Student: What chemical problem does this site pose?

Tutor: The target, a family I36 peptidase inhibitor from Actinomadura, offers strands and loops that mix greasy side chains with polar rings, arginines and glycine backbone. A binder must cover the greasy parts without leaving polar groups unpartnered. Nothing here is measured: all structures and binding effects are model predictions.

Student: Here is the target: MKAAVLTVAMAASAAVLGTGPAASAAQACPANSICGWSGTHFTGMMRSFPAGAGCVNSPLALRSVANTFPGGVGVQATAHVYAGSGCGGRLLAVVRPGDRVPVLSAPGTSVLLTV

And the starting minibinder: GIPLEVVRNGDNYFFILEDEDEGLAASVKVNRKEPRTREAIVRRALEEFRKELEERGKIEKLDEVREMLERFLRQ

Predicted complex (target, then binder):
């Protein structure tokens, strides 16, 4: 019988497409944070990185990164994402306050965190 | 101009070049554990940037990078 359950689509809290607030690109990333994801477009496992921590090896192979610090004057908490460990190899992205990188060109292995 | 960021972290200087208009991001790590003058550090950084720029077909940017690194010498 074709009597389908129409109400199953109510799990559409993620259905807010194209209207996302600033936080939608970094839904799991808190304000004033630098976050990296194992998937592109801010998906998969997520880790935050302490601002100003210097060079940190990522526990994840990063495919996207977001910086939810506000832009403007003041301390510029910044992440530099590298393909190699120990902030070696190719620089993949410079992620400044307000920047979001939905696709890294290669997996990010380490991050240089400056203020 | 091409902004150059200089970061000291642990035993290394990181020279970080980002040119959004050219879609270029490059970084050079120079170990400072060995006895190094600021001039020797800049010379090493410039050589490493030359290699990076050659690989990317951007060798024409080398003069701008040299100028920025020479400003680092002067503080």
């Amino acid at each position: 019988m074709k009597a389908a359950v129409l109400t199953v689509a109510m799990a559409a809290s993620a259905a807010v497409l194209g209207t996302g607030p600033a936080a939608s690109a970094a839904q799991a990333c808190p304000a004033n944070s630098i976050c990296g994801w194992s998937g592109t477009h801010f998906t998969g496992m997520m880790r935050s990185f302490p601002a100003g921590a210097g060079c940190v090896n990522s526990p994840l192979a990063l495919r996207s990164v977001a910086n939810t610090f506000p832009g403007g004057v003041g301390v510029q908490a910044t992440a530099h994402v590298y393909a190699g460990s120990g902030c070696g190899g190719r620089l993949l992205a410079v992620v400044r306050p307000g920047d979001r990188v939905p696709v890294l060109s290669a997996p990010g292995t380490s991050v240089l965190l400056t203020v | 101009g091409i902004p150059l960021e200089v970061v000291r972290n642990g035993d290394n200087y990181f020279f970080i070049l980002e040119d959004e208009d050219e879609g270029l991001a490059a970084s050079v790590k120079v170990n400072r554990k060995e006895p190094r003058t600021r001039e020797a550090i800049v010379r090493r950084a410039l050589e490493e940037f030359r290699k990076e720029l050659e690989e990317r077909g951007k060798i024409e940017k080398l003069d701008e990078v040299r100028e920025m690194l020479e400003r680092f010498l002067r503080q």

Tutor: It faces the target with three strands. Each step changes the template, meaning the best design so far.

Student: How would you describe the impact of E5R+K29W+E52Q on binding?

Tutor: Strongly negative, most likely. In the template, the binder's Glu5 hydrogen-bonds to the target's His80, Lys29 bonds to the target's Gly86 backbone, and helical Glu52 grazes the target's Arg90. The variant has no reliable pose, so no single change can be blamed.

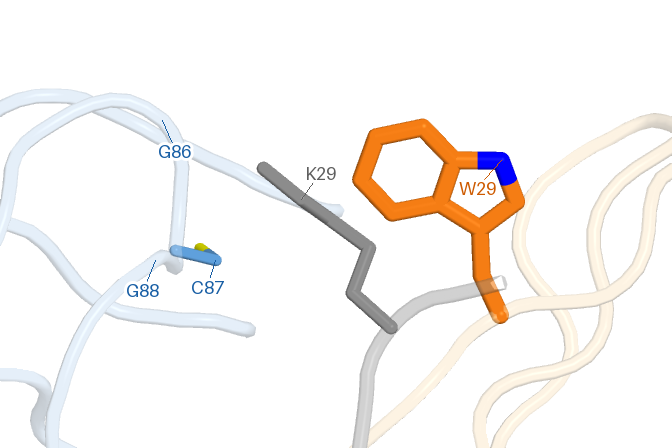
K29W overlaid on the earlier pose near the target's Gly86, Cys87 and Gly88, with the old side chain gray, the new orange and target residues blue. Dashes in these pictures mark polar contacts in a single prediction; the text follows the consensus of the predictions, so the two can differ.

Student: What's the verdict on V7Y+S27R+K29R?

Tutor: Unfavourable, with much weaker predicted binding. The binder's Val7 rests against the target's Leu112 and Thr114, while Ser27 bonds to its Tyr82 and touches Leu91. Larger side chains may crowd these spots, but the new placement is too uncertain to tell.

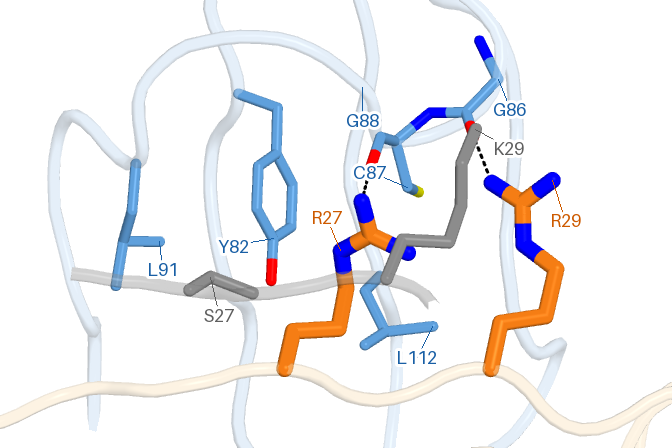
S27R and K29R with the target's Tyr82, Gly86, Cys87 and Leu91.

Student: Does E5Y+N9Q+E18S hurt or help?

Tutor: Neither, by prediction. The binder's Tyr5 keeps the bond to the target's His80 and also leans on it. Gln9 still touches the target's Gly54 and Leu112 but loses Asn9's bond to the Cys55 backbone. Ser18 trades Glu18's salt bridge with the target's Arg96 for a hydrogen bond. Gains and losses may cancel.

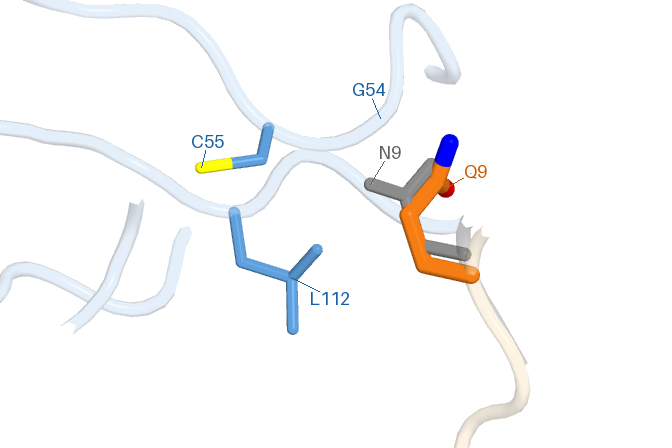
N9Q with the target's Gly54, Cys55 and Leu112.

Student: Judge E5R+I16V+E18R: does binding drop?

Tutor: Yes, it is predicted to drop sharply. The binder's Val16 touches the target's His80 as Ile16 does, but Arg5 loses the bond to it. Both new arginines lie near the target's Arg96. Repulsion plausibly outweighs Arg18's new salt bridge with the target's Asp99.

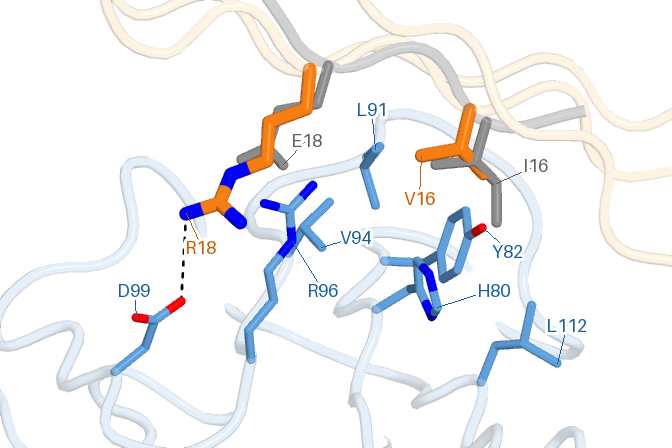
E18R and I16V with the target's His80, Val94, Arg96 and Asp99.

Student: What is the impact of K29L?

Tutor: Very negative, most likely. On the binder's third strand, Lys29 donates a hydrogen bond to the target's Gly86 backbone. Leucine's side chain cannot, and finds no lasting contact. This lone change suggests that the loop needs a polar partner.

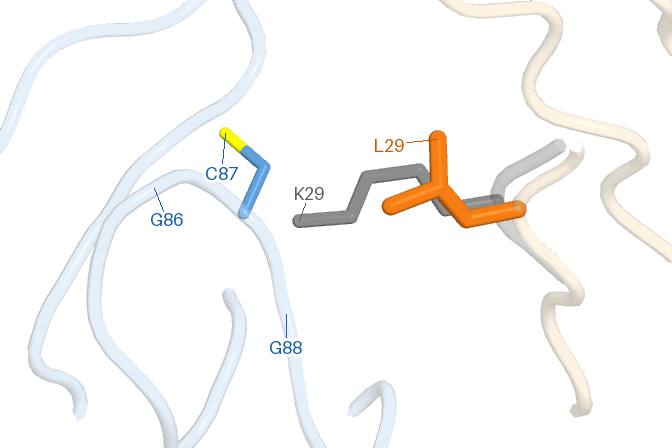
K29L with the target's Gly86, Cys87 and Gly88.

Student: Your verdict on F14W+A25Y+S27Y?

Tutor: Unfavourable: computed binding is far weaker. The binder's Phe14 lies against the target's Cys87 and Leu112, and Ala25 and Ser27 against its Leu91. So much added bulk may not fit, though no dependable pose emerges to show that.

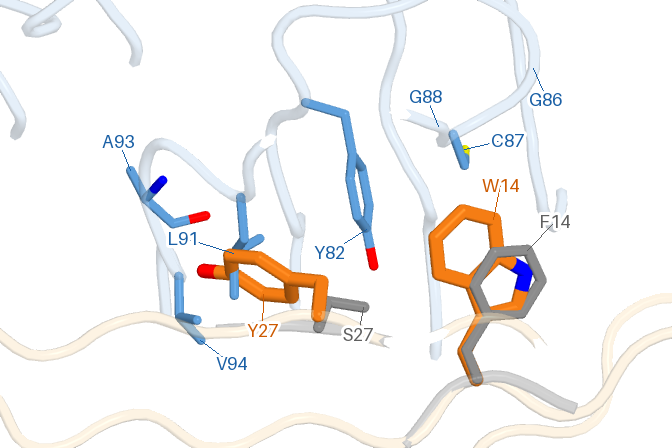
S27Y and F14W overlaid on the earlier pose near the target's Tyr82, Cys87 and Leu91.

Student: Say whether F14D+A25F+A26V hurts or helps.

Tutor: It hurts badly in the model. The binder's Asp14 puts a charge where a ring meets nonpolar target groups, and Phe25 adds bulk where alanine meets the target's Leu91. Either could be costly, but the pose is unresolved.

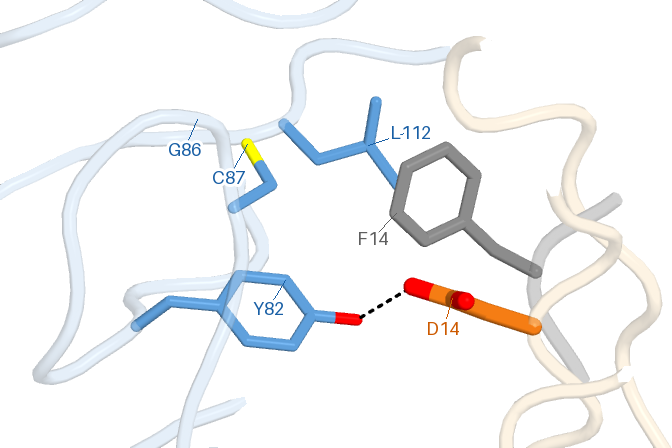
F14D with the target's Tyr82, Cys87 and Leu112.

Student: Does binding drop with A25L+A26M?

Tutor: No, it is predicted to climb, and this becomes the template. The binder's Leu25 reaches the target's Ala93 as well as Leu91, while Met26, like alanine, only brushes Leu91. Covering more greasy surface is a plausible reason, though the changes aren't separated.

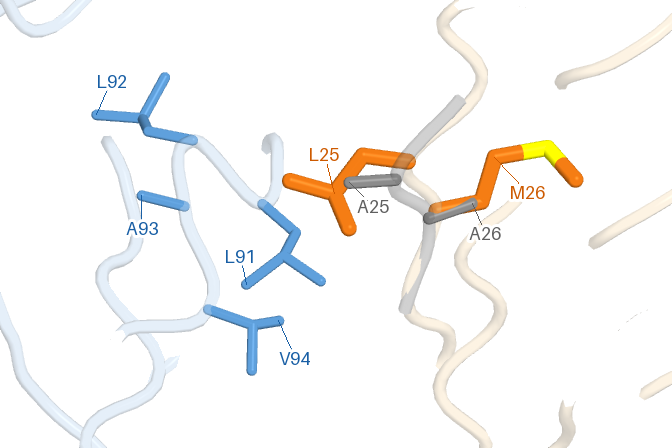
A25L and A26M with the target's Leu91, Leu92, Ala93 and Val94.

Student: How would you describe the impact of M26V?

Tutor: Positive, most likely, and it is carried forward. The binder's residue 26 still only skims the target's Leu91, so contacts don't explain it. Valine favours strands and might steady this one.

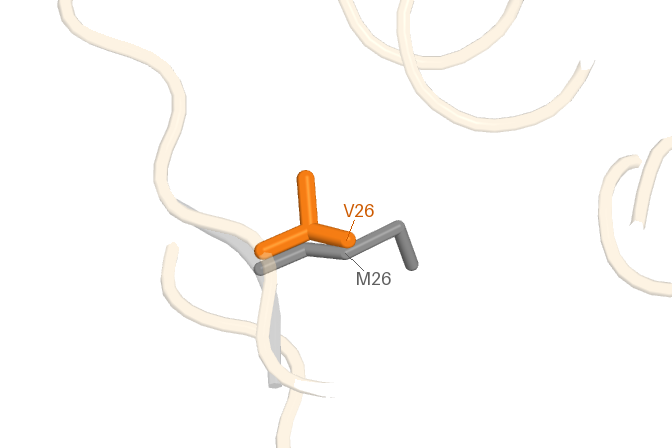
M26V, with no target residue close enough to draw.

Student: What's the verdict on L25P?

Tutor: Unfavourable, with a large predicted loss. The binder's Pro25 still touches the target's Leu91 and Ala93, exchanging Leu92 for Val94. Proline lacks a backbone NH and may distort the strand despite those contacts.

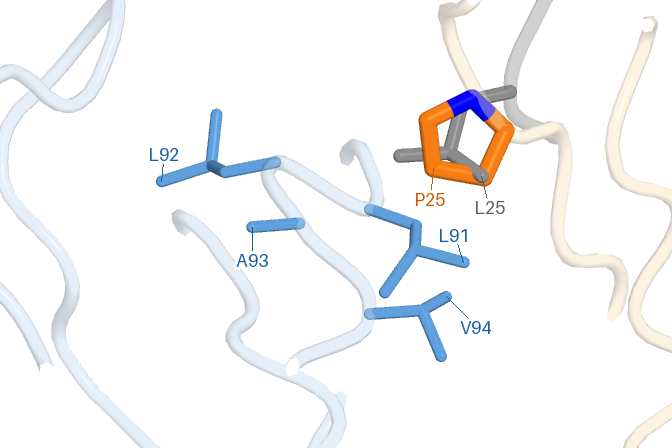
L25P with the target's Leu91, Leu92, Ala93 and Val94.

Student: Does E5Y+E18H+S27R help or hurt?

Tutor: It is expected to hurt greatly. The changes replace the binder's partners for the target's His80, Arg96 and Tyr82, and no trustworthy pose results. Tyr5 is tolerated in an earlier combination, so suspicion leans toward His18 or Arg27.

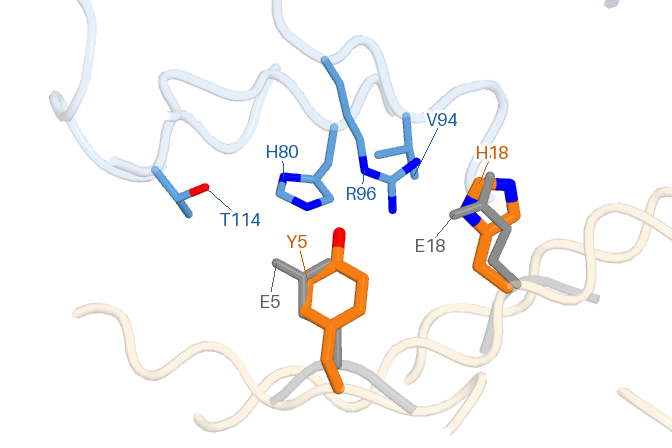
E5Y and E18H overlaid on the earlier pose near the target's His80, Val94 and Arg96.

Student: Judge F14N: does binding drop?

Tutor: No, it holds steady in the prediction, and the template stays. The binder's Asn14 still touches the target's Leu112 and adds hydrogen bonds to Tyr82 and the Cys87 backbone. The binder's Asn9 leaves its old partners for the target's Gly86 backbone. Polar bonds apparently can replace the ring's packing.

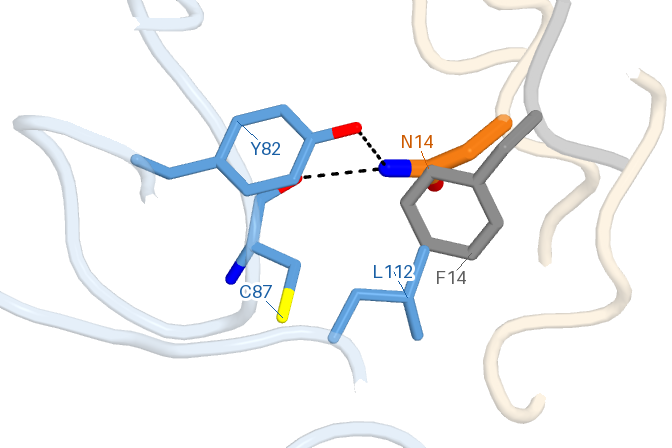
F14N with the target's Tyr82, Cys87 and Leu112.

Student: What impact does I2A+E60D have?

Tutor: Negligible, most likely, so neither change is kept. These binder positions, in a loop and the second helix, have no lasting target contact before or after.

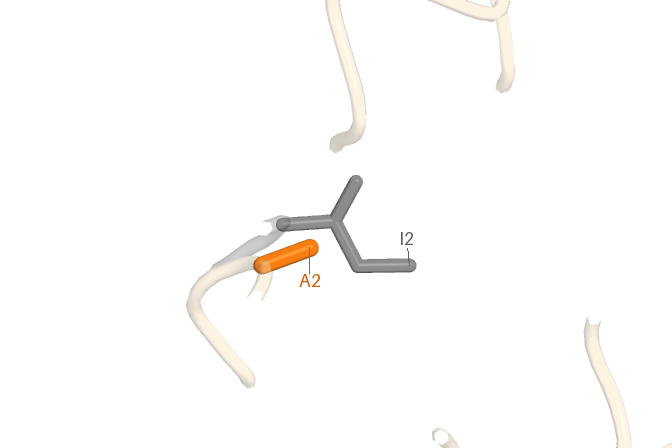
I2A, with no target residue within drawing range.

Student: And the verdict on N9S+K29W?

Tutor: Unfavourable, with far weaker modelled binding. The binder's Ser9 keeps the bond to the target's Cys55 backbone but loses contact with Gly54 and Leu112. Trp29 gives up the Gly86 bond and merely grazes the target's Cys87 and Gly88. That echoes K29L, though Ser9 may contribute.

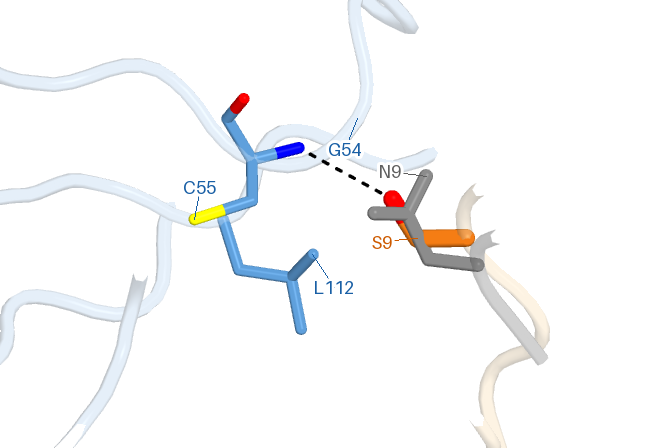
N9S with the target's Gly54, Cys55 and Leu112.

Student: Say whether I2A+P3T+E20P hurts or helps.

Tutor: It helps, according to the model, and all three enter the template. None of these binder positions holds a target contact, before or after. Threonine might suit the first strand and proline might stiffen a loop, but that is conjecture.

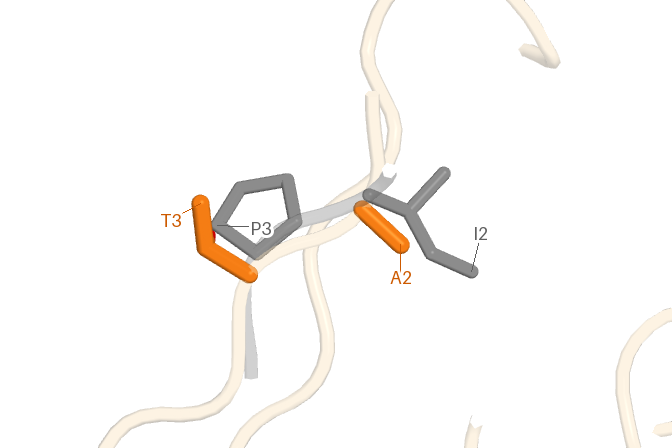
I2A and P3T, with no target residue near enough to show.

Student: Does binding drop with E5P+F14L?

Tutor: Yes, the predicted drop is steep. The binder's Pro5 loses the bond to the target's His80 and may disturb the first strand. Leu14 keeps the target's Leu112 but loses Cys87, without the bonds asparagine offers. The binder's Asn9 also slips off the target's Gly54.

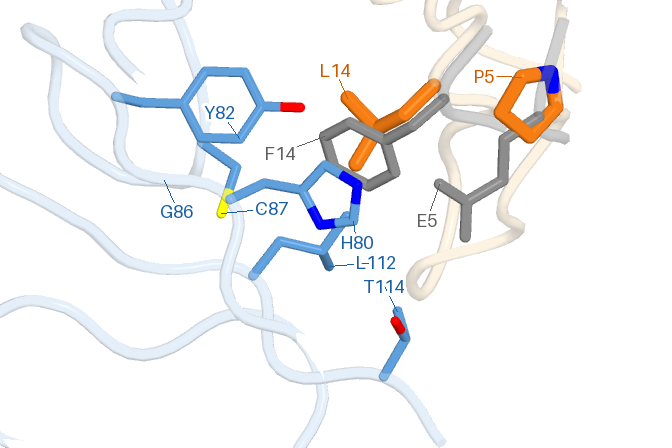
F14L and E5P with the target's His80, Cys87 and Leu112.

Student: How would you describe the impact of L25W?

Tutor: Negative, most likely. The binder's Leu25 sits against the target's Leu91 and Ala93, whereas Trp25 only brushes Leu91 and Val94. The larger ring seems to fit this patch poorly.

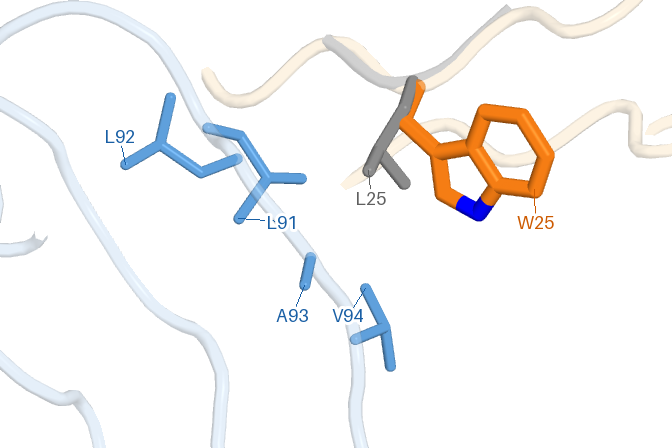
L25W with the target's Leu91, Leu92, Ala93 and Val94.

Student: What's the verdict on L4M+R32V+P35Y?

Tutor: Favourable: predicted binding improves, and this becomes the template. The binder's first-strand residue 4 and loop residues 32 and 35 make no steady target contact in either form, so the interface offers no explanation.

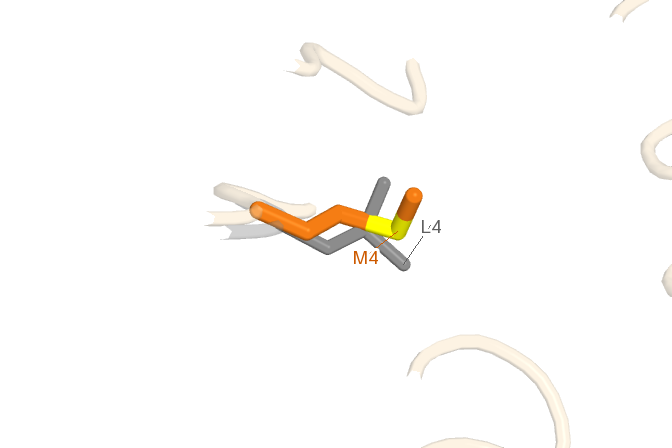
L4M, with no target residue close enough to appear.

Student: Which design comes out best?

Tutor: That one, with a confidently modelled interface and far better predicted binding than the start: GATMEVVRNGDNYFFILEDPDEGLLVSVKVNVKEYRTREAIVRRALEEFRKELEERGKIEKLDEVREMLERFLRQ

It carries I2A+P3T+L4M+E20P+A25L+A26V+R32V+P35Y.

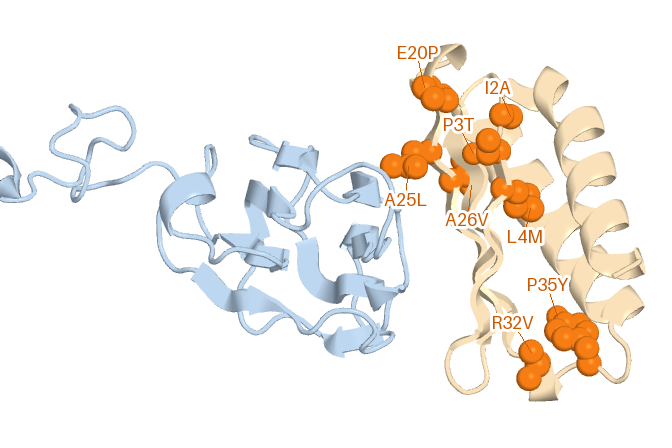
The final complex, target pale blue and binder pale orange, with side chains that differ from the start as orange spheres.

Student: So what does this target want from a binder?

Tutor: The predictions favour lysine at binder position 29, bonding to the target's Gly86 backbone, and a medium aliphatic such as Leu25 against its Leu91 and Ala93. Position 14 accepts either phenylalanine or hydrogen-bonding asparagine beside the target's Cys87 and Leu112.

With less direct evidence, they favour keeping the binder's Glu5 and Ile16 at the target's His80, Glu18 at Arg96, small polar Ser27 at Tyr82, Val7 at Leu112 and Thr114, and Asn9 at the Cys55 backbone. Valine at 26 and changes away from the interface also appear useful.

They argue against greasy replacements for the binder's Lys29, proline or tryptophan at 25 and, judging only from combined changes, bulk at 27 or positive charge near the target's Arg96.